Designing a minibinder against a DUF1330 protein

How can a small protein grip a sheet on which charged side chains lie mixed with aromatic and aliphatic ones? Covering nonpolar surface is favorable, but polar groups that lose their water need new partners. The target posing this problem is a DUF1330 domain-containing protein from unclassified Paracoccaceae.

Target sequence: MPILVLKGKINKPYDLWADEFDANDEMRSLKYGIKSRYRGHKVNDPTEVRVVMYAPSLEEFEYHLHTNSDLRALKNAASDDLIYCIAHAA

The starting minibinder has 70 residues: DEVFEFDSIEEAMEALLERLERLAEEGRPLRFSIRMANGEEWSFVFDFSGEDPEEDAEALRALLESLAAN

Predicted complex (target, then binder):
């Protein structure tokens, strides 16, 4: 299962973004198999965020991100279109 | 928030994994901060499922590497 790192700037205060992100965590797991591990922000610029998660497939994740409005918090966190896919080491 | 300052990813991994292991037994999210050598500071929340410590370590390394890549 690939590890995905989202990099971007969010368009709202971090606390509001984080509340939305957390509120949808169970839905993302049930509908898409996404397992969130870390979320955070730069202290001096809370609009700059990082999210680390496991997902079943990078290709399917990108499709859902662009197609489904219920992933809005993730789309906001990836607003710079910078998504790292790091293959796990065996 | 506990702030961690490290010279390398390996030092950061050692320090954080010991704390994460104990919190995984309690099932609580960990809040922590990382201060980079360049002076940038980041604040994170970690939500442990407790399923696999090796997966938790991989995710932490990926996070730290993403911060070091600038």
């Amino acid at each position: 299962m690939p590890i995905l790192v989202l990099k971007g700037k969010i368009n709202k205060p971090y606390d509001l973004w984080a509340d939305e992100f957390d509120a949808n965590d169970e839905m993302r797991s049930l509908k898409y198999g996404i397992k969130s591990r870390y979320r955070g922000h730069k202290v001096n610029d809370p609009t700059e965020v990082r999210v680390v998660m496991y997902a079943p497939s990078l290709e399917e994740f990108e499709y859902h991100l662009h197609t489904n409005s219920d992933l809005r918090a993730l789309k906001n966190a990836a607003s710079d279109d910078l998504i790292y896919c790091i293959a796990h080491a065996a | 928030d506990e702030v961690f300052e490290f010279d390398s990813i390996e030092e950061a991994m050692e320090a954080l994994l010991e704390r994460l292991e104990r919190l995984a037994e309690e099932g609580r999210p960990l809040r922590f901060s990382i201060r980079m050598a360049n002076g940038e500071e980041w604040s994170f929340v970690f939500d442990f499922s407790g399923e696999d410590p090796e997966e938790d370590a991989e995710a932490l390394r990926a996070l730290l590497e993403s911060l070091a890549a600038n």

Structures and outcomes alike are computed, so a prediction, not an experiment, decides each comparison. Every round mutates the parent sequence, meaning the best binder so far.

Round 1 changes phenylalanine 32 to leucine, tryptophan 42 to lysine and glutamate 58 to threonine. The design ranks far worse. In the parent, Phe32 on the second strand meets target Tyr38, Trp42 on the third strand spreads over target His41, Lys42, Glu48, Val49 and Arg50, and Glu58 on the second helix only grazes the surface. The mutant cannot be placed reliably. Losing the broad tryptophan ring is a plausible cause, though no mutation is isolated.

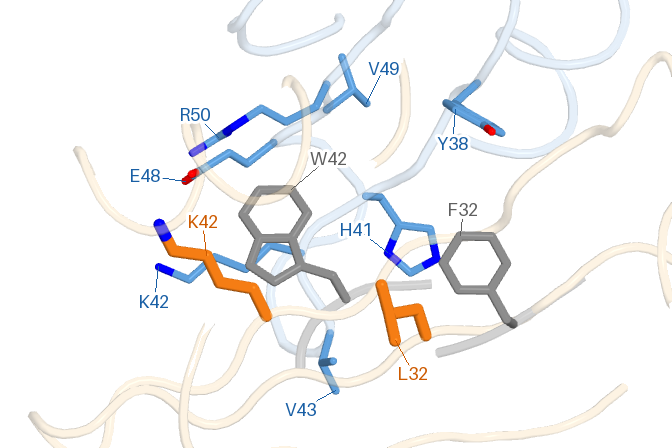
Tryptophan 42 to lysine and phenylalanine 32 to leucine, with old side chains gray, new ones orange, and target residues, including Tyr38, Lys42 and Arg50, blue. Each close-up shows one of several predicted models, with close polar atoms joined by dashes; only those that persist from model to model count as bonds in the text.

Round 2 takes glutamate 41 to arginine, and the ranking hardly moves. Either residue rests against target Val43 and hydrogen bonds to it backbone to backbone, which may explain why reversing the charge matters little. The parent stays.

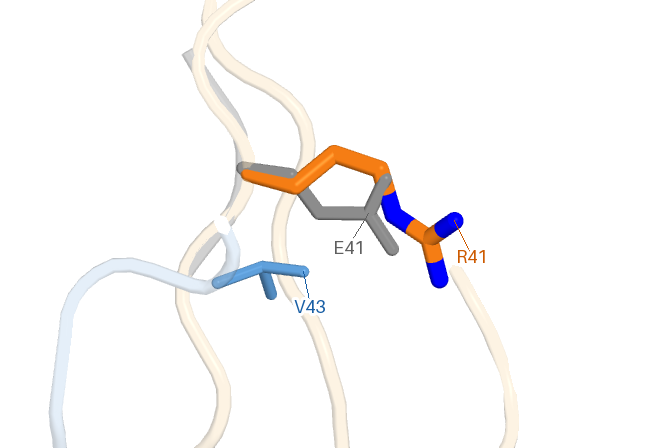
Glutamate 41 to arginine, beside target Val43.

In round 3, phenylalanine 46 to asparagine is predicted to improve binding and is kept. In this binder loop, phenylalanine touches target Arg37 and Tyr38, while asparagine retains only Tyr38. Binder Asp47 loses a backbone hydrogen bond to target Arg37 but escapes the like charge of target Asp25. Meanwhile, binder Phe48 reaches target Arg37, binder Glu55 forms a salt bridge with target Lys35, and binder Glu58 hydrogen bonds to target Tyr54. The benefit seems to come from the surroundings resettling.

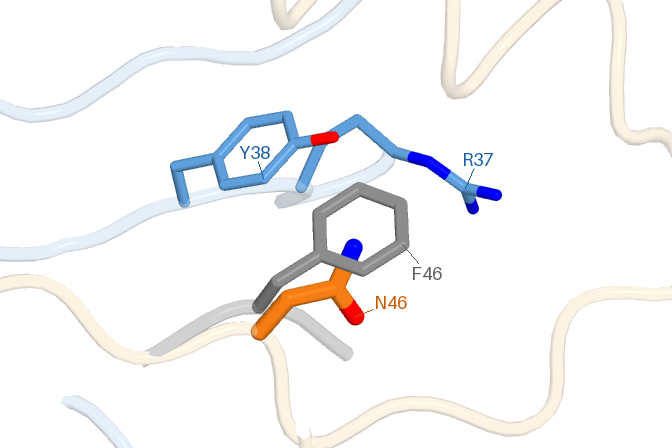
Phenylalanine 46 to asparagine, near target Arg37 and Tyr38.

Round 4 combines leucine 20 to isoleucine, glutamate 40 to lysine and phenylalanine 44 to leucine. Predicted binding is about the same, so none is retained. Position 20 still just brushes target Tyr38. Lys40 gives up the salt bridge to target Lys42, and Leu44 only skims target Arg39 and Gly40, where phenylalanine covers both and Arg50. The contacts do not explain why these losses are tolerated.

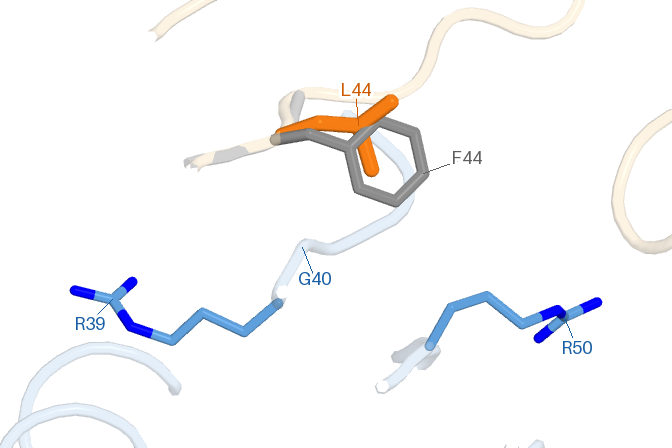
Phenylalanine 44 to leucine, with target Arg39, Gly40 and Arg50.

Round 5, glutamate 54 to tyrosine, leaves expected affinity essentially unchanged and is not adopted. Neither residue at this second-helix position makes lasting contact with the target.

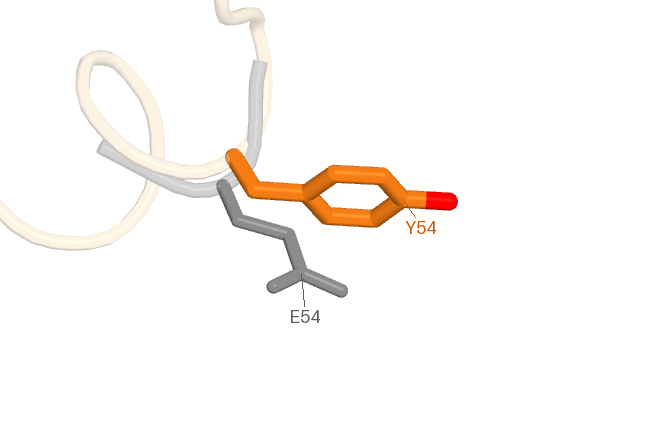
Glutamate 54 to tyrosine, with no target residue close enough to draw.

Round 6 changes aspartate 1 to glycine and ranks about level with the parent, which stands. The binder's terminus engages the target in neither form. Binder Phe44 slips off target Arg50 without evident cost.

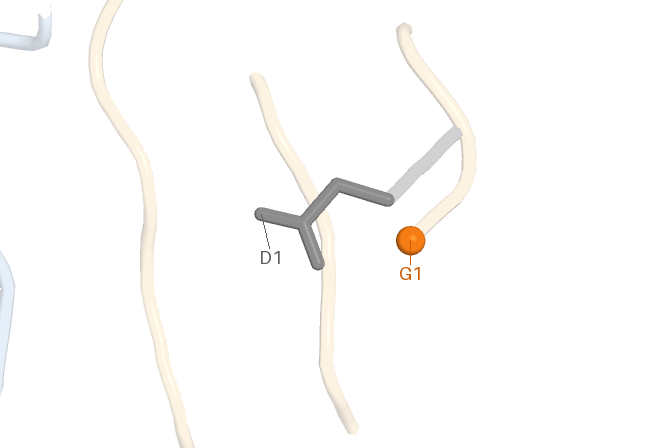
Aspartate 1 to glycine, with no target residue nearby.

With glutamate 51 to phenylalanine in round 7, the modelled interface improves, giving a new parent sequence. Neither loop residue holds a contact with the target, so the effect is presumably indirect. Binder Phe48 now meets target Asp22, binder Ser49 hydrogen bonds to target Arg37, and binder Glu40 settles against target Lys42, while binder Asp56 and Leu63 each give up an interaction with target Tyr38.

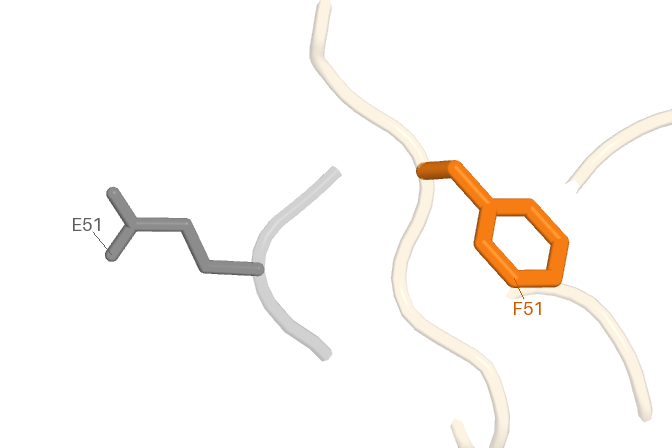
Glutamate 51 to phenylalanine, with the old binder overlaid on the new pose and no target residue in range.

Round 8 brings glutamate 41 to leucine, serine 43 to alanine and leucine 67 to phenylalanine. Together they are expected to enhance affinity, and all are carried forward. Strand positions 41 and 43 keep their backbone hydrogen bonds to target Val43 and His41, and helix position 67 still lies against target Arg50. Binder Asp47 gains a salt bridge to target Arg39 and binder Ser66 a hydrogen bond to target Arg50, though some contacts with target Arg37, Tyr38 and Tyr54 lapse. An aromatic ring may suit arginine's flat, charged end, but the credit belongs to the set.

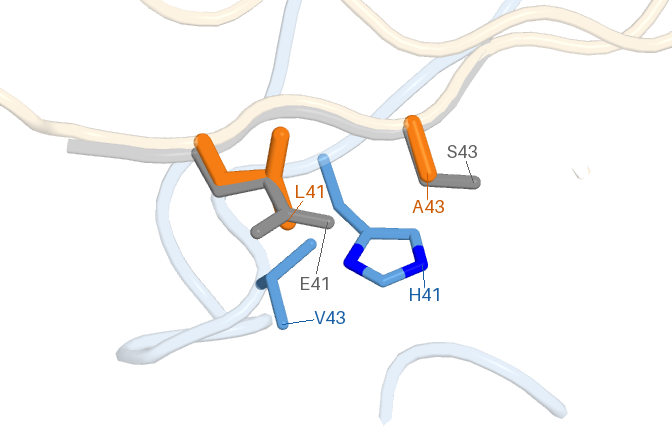
Glutamate 41 to leucine and serine 43 to alanine, alongside target His41 and Val43.

Round 9 tries phenylalanine 32 to leucine alone, with no appreciable change in rank. Leucine no longer reaches target Tyr38, but binder Phe48 and Asp56 move against that ring, perhaps compensating. The parent keeps Phe32.

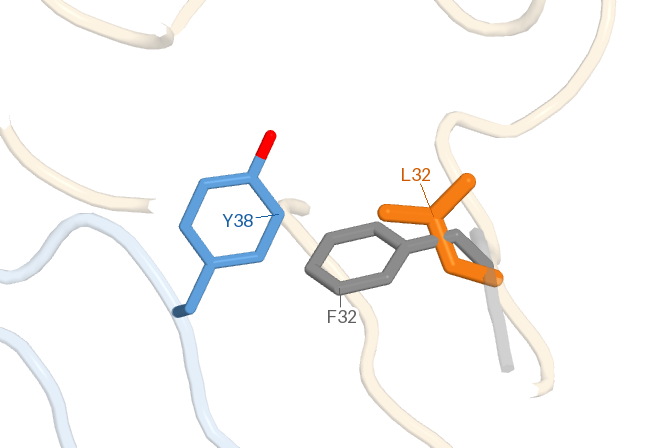
Phenylalanine 32 to leucine, near target Tyr38.

Round 10 joins phenylalanine 32 to leucine with phenylalanine 44 to leucine and phenylalanine 48 to histidine. The modelled interface deteriorates sharply. Leu32 loses target Tyr38, and Leu44 scarcely reaches target Arg39 and Gly40. The parent's Phe48 spans target Phe21, Asp22, Asp25, Ser36, Arg37 and Arg39, whereas histidine keeps only Asp25, with a hydrogen bond, and Ser36. Since both leucines are tolerated in earlier rounds, suspicion falls on position 48, although the losses may compound.

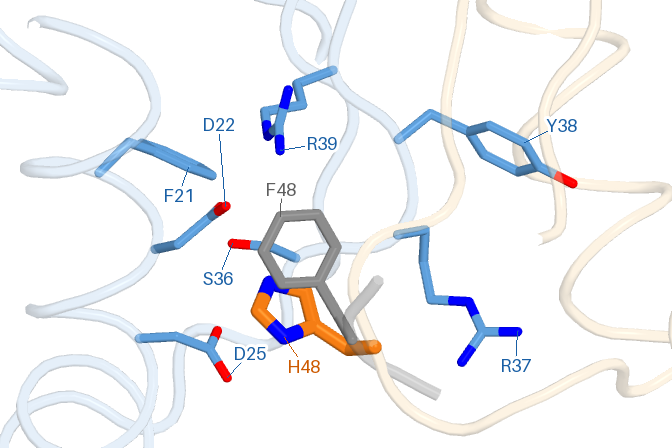
Phenylalanine 48 to histidine, among target residues including Phe21, Asp25 and Ser36.

In round 11, phenylalanine 48 to alanine, glutamate 58 to phenylalanine and leucine 63 to isoleucine are together predicted to impair binding. Ala48 loses the whole patch that the ring covers. Position 58 trades target Ile3 for His88, and Ile63 touches target Tyr38 as well as Val52. The missing ring is again the likeliest cause, though it is not tested alone.

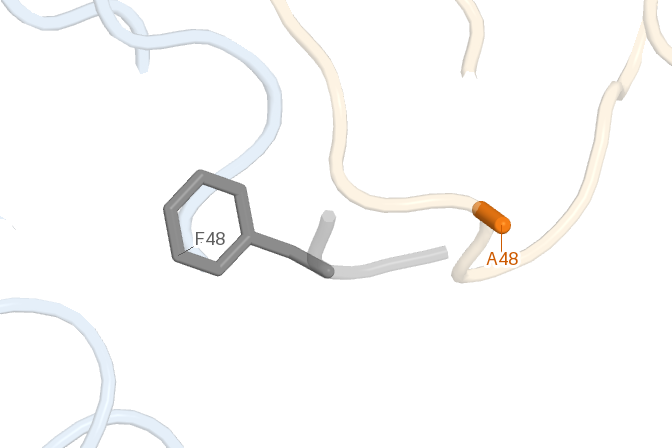
Phenylalanine 48 to alanine, with the old binder overlaid on the new pose and no target residue near enough to show.

Round 12 changes phenylalanine 44 to glutamate, which ranks far worse. Packing across target Arg39, Gly40 and Arg50 gives way to a salt bridge and a backbone hydrogen bond with Arg39. Along the strand, binder Glu40 loses its salt bridge to target Lys42, and binder Leu41 its backbone bond to target Val43. Because leucine is tolerated here in round 4, the trouble is probably a partly buried charge disturbing the strand pairing, more than the loss of the ring.

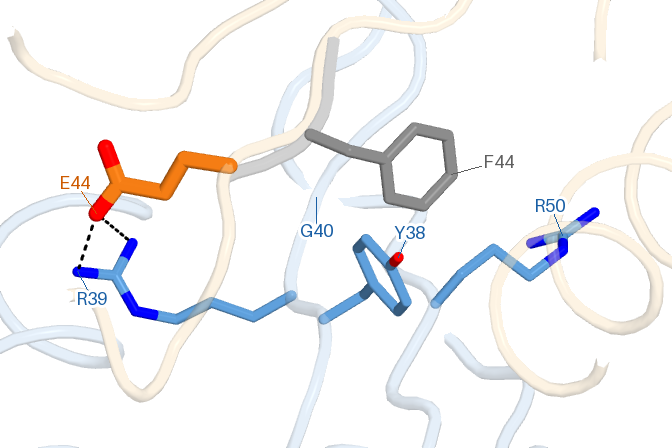
Phenylalanine 44 to glutamate, with target Tyr38, Arg39, Gly40 and Arg50.

Valine 45 to aspartate, in round 13, is expected to reduce affinity. The backbone bond to target Arg39 survives, while a salt bridge replaces valine's packing against that residue. Binder Ala59 and Leu63 also lose touch with target Tyr38 and Val52, respectively. Valine favors strands and aspartate is costly to strip of water, which may outweigh the new charge pair.

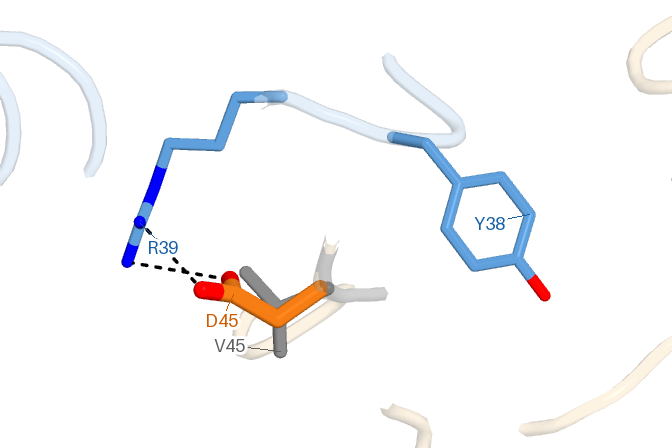
Valine 45 to aspartate, beside target Tyr38 and Arg39.

Round 14 takes tryptophan 42 to glutamine and is predicted to impair binding severely. Of the target surface under the tryptophan, glutamine holds only Lys42, touching it and hydrogen bonding to its backbone. The salt bridge from binder Asp47 to target Arg39 also disappears. A polar bond apparently cannot replace broad packing here.

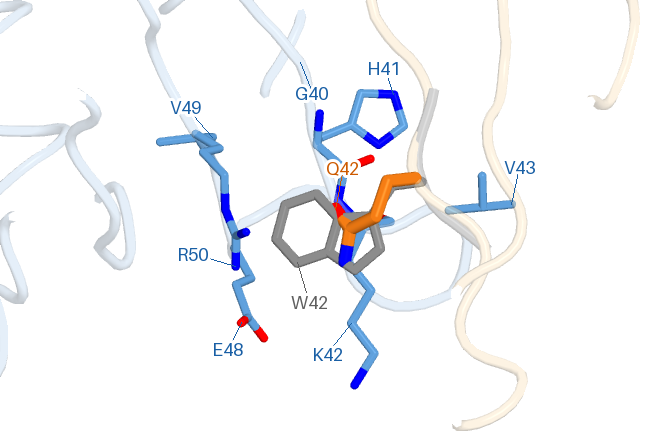
Tryptophan 42 to glutamine, facing target residues including His41, Lys42 and Arg50.

In round 15, tryptophan 42 to leucine ranks worse than the parent. Leucine preserves contact with target His41, Lys42 and Arg50 but misses Glu48 and Val49, and binder Ser66 and Phe67 let go of target Arg50. The penalty is milder than with glutamine, suggesting that both nonpolar character and size count.

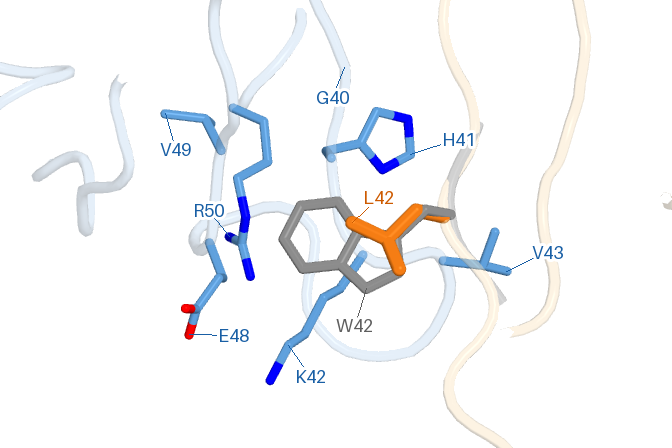
Tryptophan 42 to leucine, facing target residues including His41, Glu48 and Val49.

Round 16 changes leucine 20 to histidine, leucine 60 to phenylalanine and phenylalanine 67 to leucine, and the modelled interface deteriorates. His20 turns a glancing contact with target Tyr38 into a hydrogen bond, position 60 stays against that tyrosine, and position 67 stays on target Arg50. The binder loop gains hydrogen bonds to target Arg37, but its Asp47 loses target Arg39 and its Phe48 shifts from target Asp22 to Tyr38. Crowding around the tyrosine or removal of the ring at 67 could be responsible.

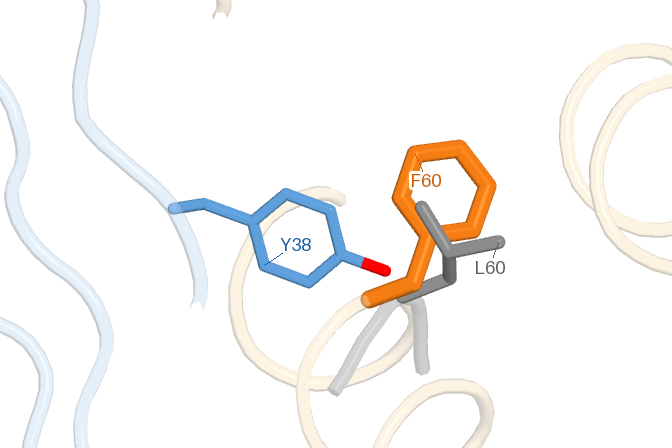
Leucine 60 to phenylalanine, against target Tyr38.

The best design is the one from round 8, which ranks far better than the start and has a confidently predicted interface. It carries Leu41, Ala43, Asn46, Phe51 and Phe67.

Final sequence: DEVFEFDSIEEAMEALLERLERLAEEGRPLRFSIRMANGELWAFVNDFSGFDPEEDAEALRALLESFAAN

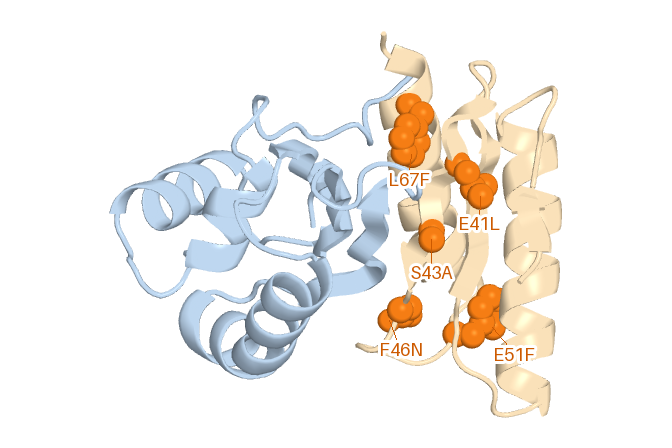
The final complex, with the target pale blue, the binder pale orange and side chains that differ from the start as orange spheres.

The predictions favor a binder strand that pairs through its backbone at positions 41, 43 and 45 with target Val43, His41 and Arg39. Along it they prefer a large aromatic at 42, a hydrophobic residue at 44 and valine over aspartate at 45, while 41 accepts varied side chains. In the following loop, they favor Asn46 and Phe51, apparently for indirect reasons, and probably phenylalanine at 48 to span the target's helix and strand. The second helix completes the interface, with nonpolar Leu60, Leu63 and Phe67 against target Tyr38, Val52 and Arg50. What they disfavor is a smaller residue at 42, and probably at 48, or an acid at 44 or 45, even when it forms a salt bridge.